The starting design is a 74-residue minibinder that lays a strand, a loop and a helix against its target, a DUF4286 domain-containing protein from the Bacteroidota/Chlorobiota group. All structures and outcomes here are computational predictions, untested by experiment.

Target sequence: MKIIYNVTVSIDHDVQAEWLTWMKVDHIPAVLATGCFLEAKLSKILAEESGGLAYSIQYLCQDADTLEMYQEKHAPELQNIHHAKYLGKYAAFRTILRVEEVFKK

Starting design: QKSSSDFLAVSAYLDKNETDEEVAKKAARMLAVMRKQFGADAAVITYNNGEKLYITFEDGKYKVKFRGKEFELN

Computed backbone of the complex, before any changes:
Amino acid sequence: MKIIYNVTVSIDHDVQAEWLTWMKVDHIPAVLATGCFLEAKLSKILAEESGGLAYSIQYLCQDADTLEMYQEKHAPELQNIHHAKYLGKYAAFRTILRVEEVFKK
Amino acid sequence: QKSSSDFLAVSAYLDKNETDEEVAKKAARMLAVMRKQFGADAAVITYNNGEKLYITFEDGKYKVKFRGKEFELN
């Protein structure tokens, strides 16, 4: 079953525009370049009480074993790159979702 | 008054050079997003080193338990 690896990022207002450009141009492409994910969706979270601007990045993974390999082999370096660049200016958490069913109209 | 019986489970990156207070403040920022997006008033955060932080929002305050310490944040 496919897995969604969701990263939620709350980003400080004063770096949000630069961070968003860097995410689109550099960081999300680098995550995809690992070959572990089929696609990524970057979404702005429409909520004003988030303690700042918040975004969701949903990475679609083919299975749990592939996500486990990403977490072991790639995630430490990629997470450290983001952390070092935005130290003190963000908070992020991760949730893992198993795709149970896709419904289309 | 809210029940803490429904903990949302998430994971996060832990910087070993951050103080426990800095970590607690980031956790409150994370729960603020979870409260708005999911209606969650409680979370357990598992860090990359396997440590856990417990946080609730009760009586207008964030209450954090981490490394045997308790923090109360507004």

The binder's first strand pairs with the target through a backbone hydrogen bond from Ser11 to target Arg94. Binder Val10 joins Met30, Val33, Met34 and Phe38 of the first helix around target Phe93. In the binder's loop, Tyr13 and Asp15 hydrogen-bond to target Asn80 and His83, respectively. Binder Arg29 forms a salt bridge with target Asp12 and hydrogen-bonds to target Ser10.

## Round 1: A12P + F38H

A12P + F38H scores far below the starting design. Binder Ala12 only grazes target Ala92 and Arg94, while Phe38 rests on target Phe93. The variant cannot be placed reliably. Proline may distort the pairing strand, and histidine brings polarity to a hydrophobic contact, so either could be responsible.

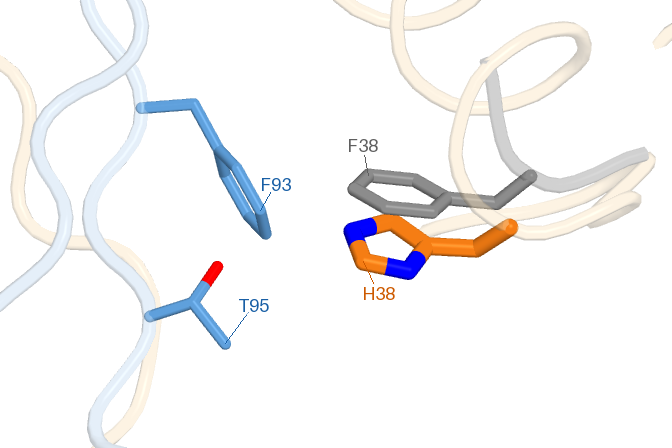
F38H near target Phe93 and Thr95, with the old side chain gray, the new one orange and target residues blue. Dashes in these pictures mark polar contacts in a single prediction; a bond that most other predictions lack is treated as absent in the text.

## Round 2: K26N + V33Y

K26N + V33Y heavily underperforms the starting design in silico. Originally, binder Lys26 lies against target Ala91, and Val33 against target Ala54 and Phe93. Afterward, no dependable binding mode emerges. Tyrosine may be too large for valine's space, though its effect is not isolated.

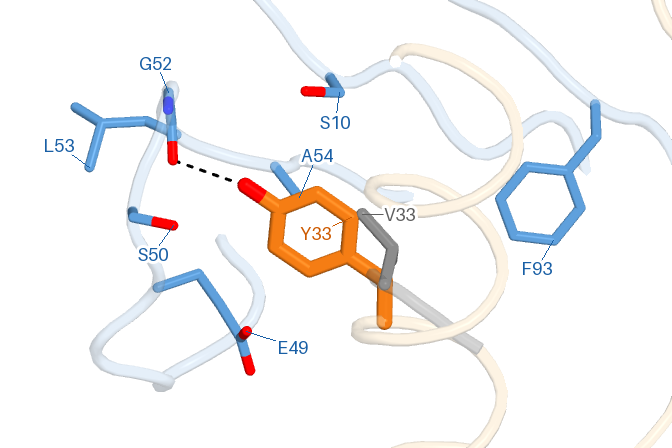
V33Y among target Ser10, Glu49, Ala54 and Phe93.

## Round 3: V10W + D15N

V10W + D15N is predicted to bind far worse than the starting design. Binder Val10 sits against target Phe93 and Thr95, and Asp15 bonds to target His83, but the variant's placement is uncertain. Tryptophan could crowd the paired strands, and removing aspartate's charge may also matter.

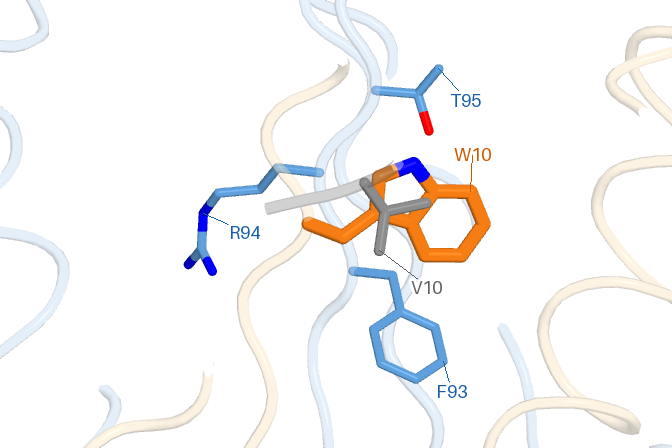
V10W beside target Phe93, Arg94 and Thr95.

## Round 4: K26S + M34I

K26S + M34I outperforms the starting design in silico and is carried forward as the best design so far. Binder Ser26 only brushes target Ala91, where lysine packed, and Ile34 keeps methionine's contact with target Phe93. Elsewhere, binder Met30 leaves Ala91, and Lys36 gains a hydrogen bond to the backbone of target Glu48. The less flexible isoleucine may steady the hydrophobic cluster, but neither replacement can be credited alone.

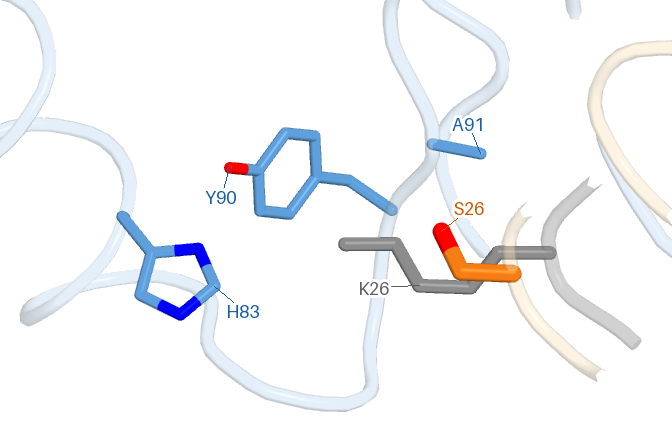
K26S with target His83, Tyr90 and Ala91.

## Round 5: V10Y + R29K

With V10Y + R29K, the binder scores far below the best design so far and has no trustworthy pose. Binder Arg29 normally bonds to target Ser10 and Asp12 while lying along Tyr90 and Ala91. Lysine keeps the charge but probably cannot reproduce that network, and tyrosine may overfill Val10's place against target Phe93.

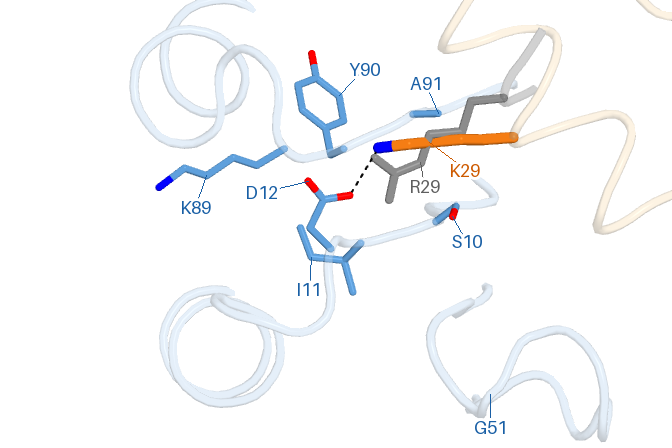
R29K near target Ser10, Asp12, Tyr90 and Ala91.

## Round 6: A12Q + Q37V

Predicted binding is far worse with A12Q + Q37V than for the best design so far. Unlike alanine, binder Gln12 hydrogen-bonds to target Arg94 and the Ala92 backbone, while Val37 retains glutamine's packing on target Ile45. Binder Lys36 loses its bond to target Glu48, but the contacts do not readily explain so large a drop.

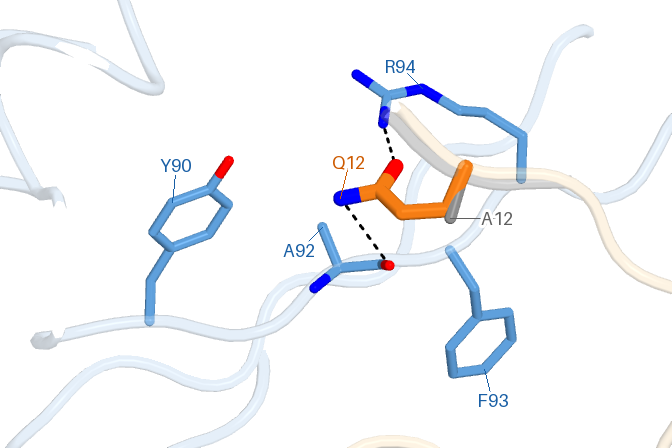
A12Q beside target Ala92, Phe93 and Arg94.

## Round 7: V33R

V33R greatly underperforms the best design so far in silico. Binder Val33 covers part of target Phe93, whereas the arginine variant finds no reliable placement. Together with the earlier tyrosine variant, this suggests a snug site suited to a small nonpolar side chain.

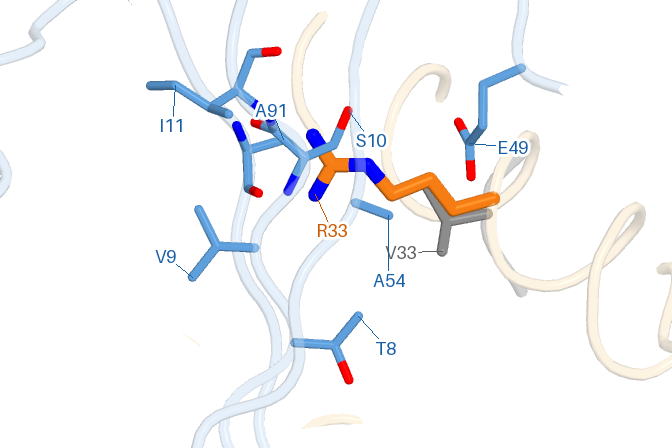
V33R laid onto the earlier design's pose, near target Thr8, Ser10, Glu49 and Ala54.

## Round 8: V10L

V10L scores far below the best design so far. Leucine still touches target Phe93, as valine does, but binder Phe38 loses that ring and Lys36 loses its bond to target Glu48. Hydrophobicity alone seems insufficient: valine's compact, strand-favoring shape may let the helix settle beside it.

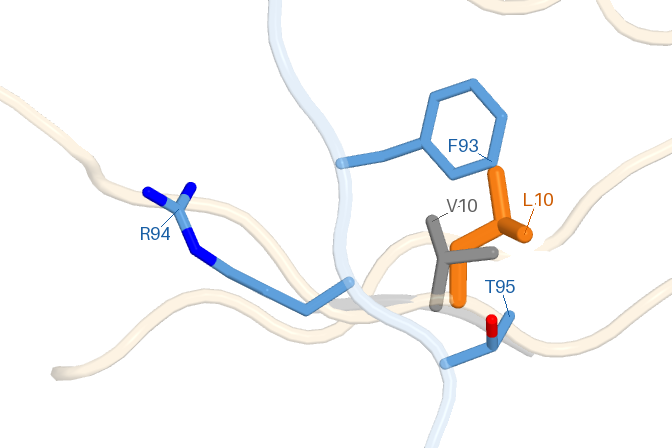
V10L with target Phe93, Arg94 and Thr95.

## Round 9: V10I + I34V

V10I + I34V is predicted to bind much worse than the best design so far. Both binder positions previously meet target Phe93, and the variant's contacts cannot be assigned with confidence. Adding a carbon at one site and removing one at the other preserves total volume, so the distribution of bulk probably matters.

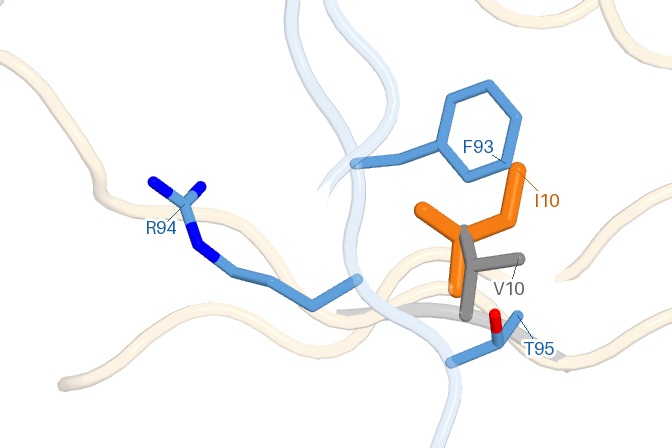
V10I laid onto the earlier design's pose, beside target Phe93, Arg94 and Thr95.

## Round 10: A12S + D15Q

In silico, A12S + D15Q underperforms the best design so far. Binder Ser12 adds a hydrogen bond to the target Ala92 backbone, while Gln15 touches target His83 without aspartate's hydrogen bond. Binder Tyr13 leaves target Asn80 and His83 for Arg94. This loop rearrangement may cost more than the new bond supplies.

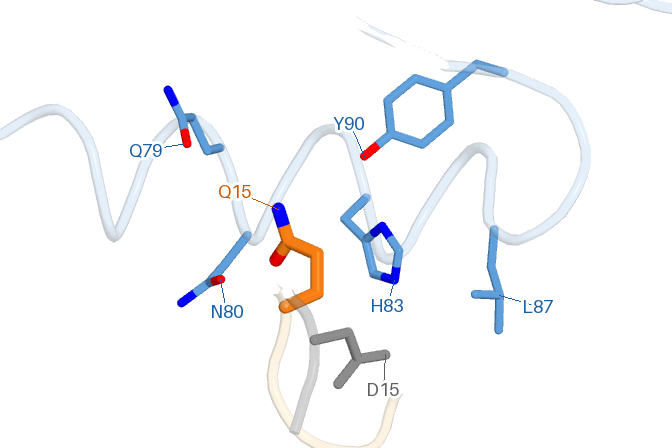
D15Q near target Asn80, His83 and Leu87.

## Round 11: K36E

K36E scores about level with the best design so far and is not kept. Like lysine, binder Glu36 hydrogen-bonds to the backbone of target Glu48, and it also touches target Ala47. The tolerated reversal suggests that charge matters little here.

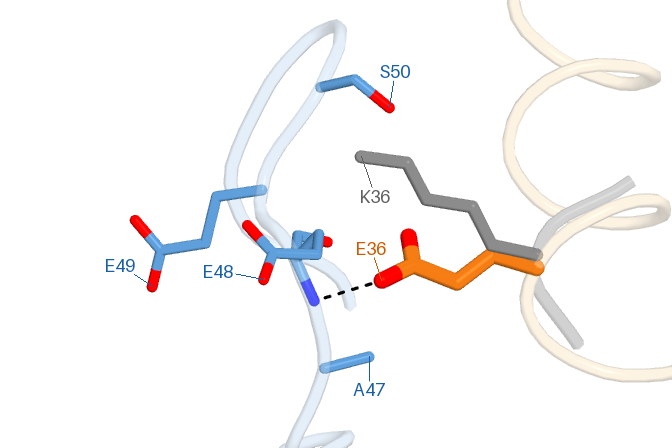
K36E beside target Ala47, Glu48, Glu49 and Ser50.

## Round 12: E18D

E18D is predicted to bind better than the best design so far and is carried forward. Binder Glu18 leans on target Leu87, whereas Asp18 hydrogen-bonds to target His83. Binder Asp15 gives up its own bond to that histidine but stays in contact. The shorter side chain at position 18 plausibly presents its carboxylate to His83 with better geometry.

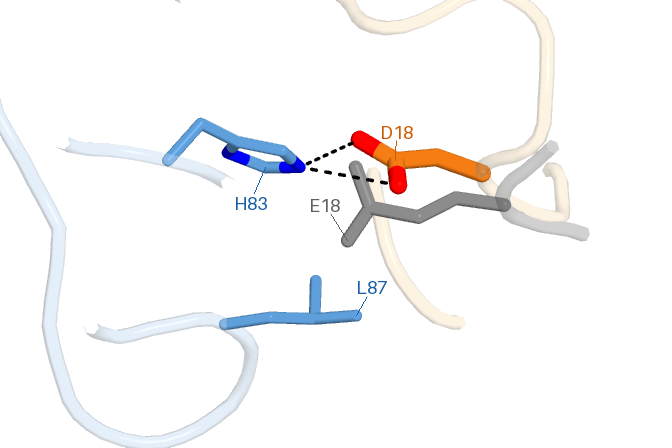
E18D with target His83 and Leu87.

## Round 13: A9I + Y13M

A9I + Y13M scores far below the best design so far, which now includes Asp18. Binder Ala9 skims target Thr95, while Ile9 makes no lasting contact. Binder Met13 keeps tyrosine's packing on target Gln79 and His83 but loses Asn80, including the hydrogen bond. That loss is a plausible cause, although isoleucine may contribute.

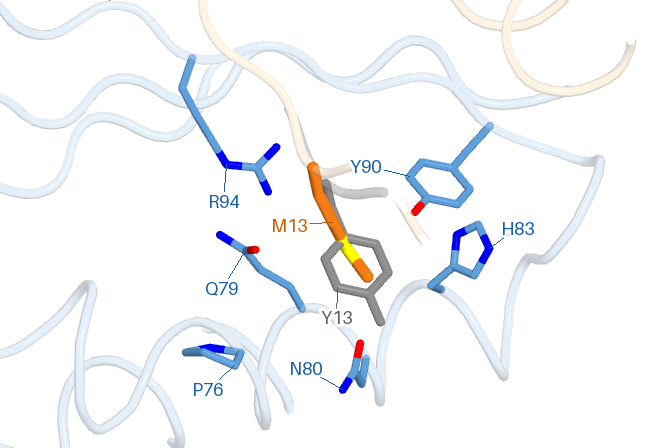
Y13M among target Gln79, Asn80 and His83.

## Round 14: R29N

R29N underperforms the best design so far by a wide margin in silico, leaving the binder's position unresolved. Neutral asparagine cannot replace arginine's salt bridge to target Asp12, and it is probably too short to span target Ser10, Tyr90 and Ala91.

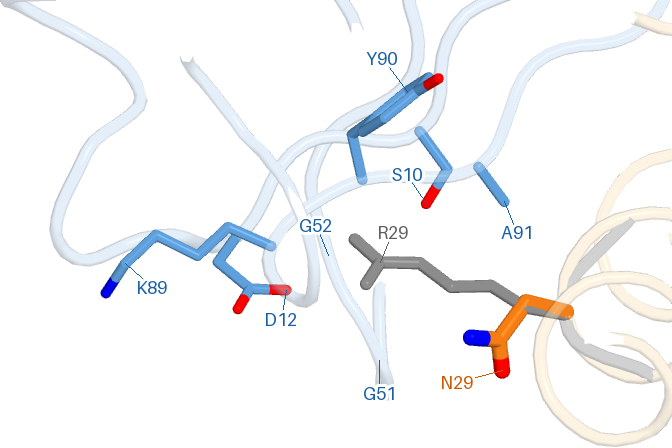
R29N laid onto the earlier design's pose, near target Ser10, Asp12 and Tyr90.

## Round 15: R29I

R29I is predicted to bind far worse than the best design so far, and no convincing complex emerges. Isoleucine offers nonpolar surface, but its side chain cannot make arginine's bonds to target Ser10 and Asp12. The lysine, asparagine and isoleucine variants are all consistent with a need for arginine's reach and guanidinium group.

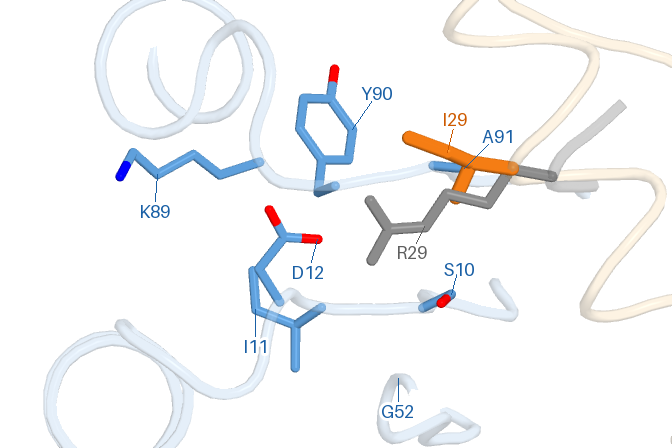
R29I with target Ser10, Asp12, Tyr90 and Ala91.

## Round 16: A32K

A32K roughly matches the best design so far in silico and is not retained. Binder Ala32 has no consistent target contact, and lysine only grazes target Ser50. The position probably lies at the rim, with room for a longer side chain.

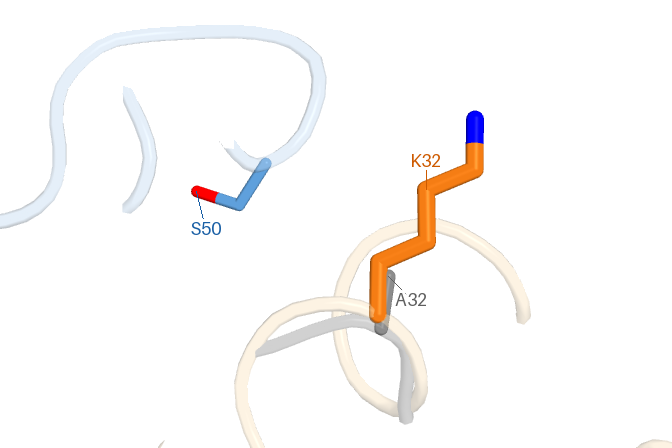
A32K near target Ser50.

## The final design and what the target favors

The best design overall comes from round 12. It carries E18D + K26S + M34I and is predicted to bind far better than the starting design, with a confidently modelled interface.

Final design: QKSSSDFLAVSAYLDKNDTDEEVAKSAARMLAVIRKQFGADAAVITYNNGEKLYITFEDGKYKVKFRGKEFELN

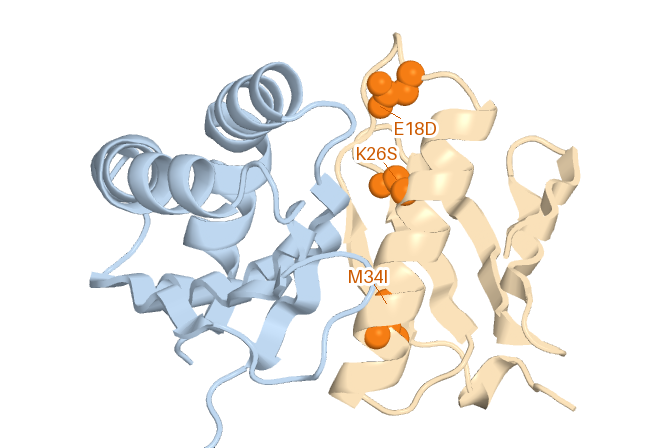
The final complex, with the target pale blue, the binder pale orange and side chains that differ from the start as orange spheres.

The predictions favor a binder that pairs its backbone at Ser11 with target Arg94 and surrounds target Phe93 with closely fitted nonpolar side chains: Val10, Met30, Val33, Ile34 and Phe38. Polar contacts flank this cluster. Binder Arg29 supplies charge and hydrogen bonds to target Asp12 and Ser10, Tyr13 offers a ring and a hydrogen bond at target Asn80, and the short, acidic Asp18 meets target His83 alongside Asp15. Binder Ser26 and Ile34 are supported as a pair, while positions 32 and 36 tolerate the charged replacements tried.

The predictions argue against enlarging binder Val10 or Val33, replacing Arg29, or drawing Tyr13 away from target Asn80. Extra hydrogen bonds from binder position 12 bring no net benefit in the combinations tried, so preserving the fit around target Phe93 and its flanking polar contacts appears to matter more than adding new ones.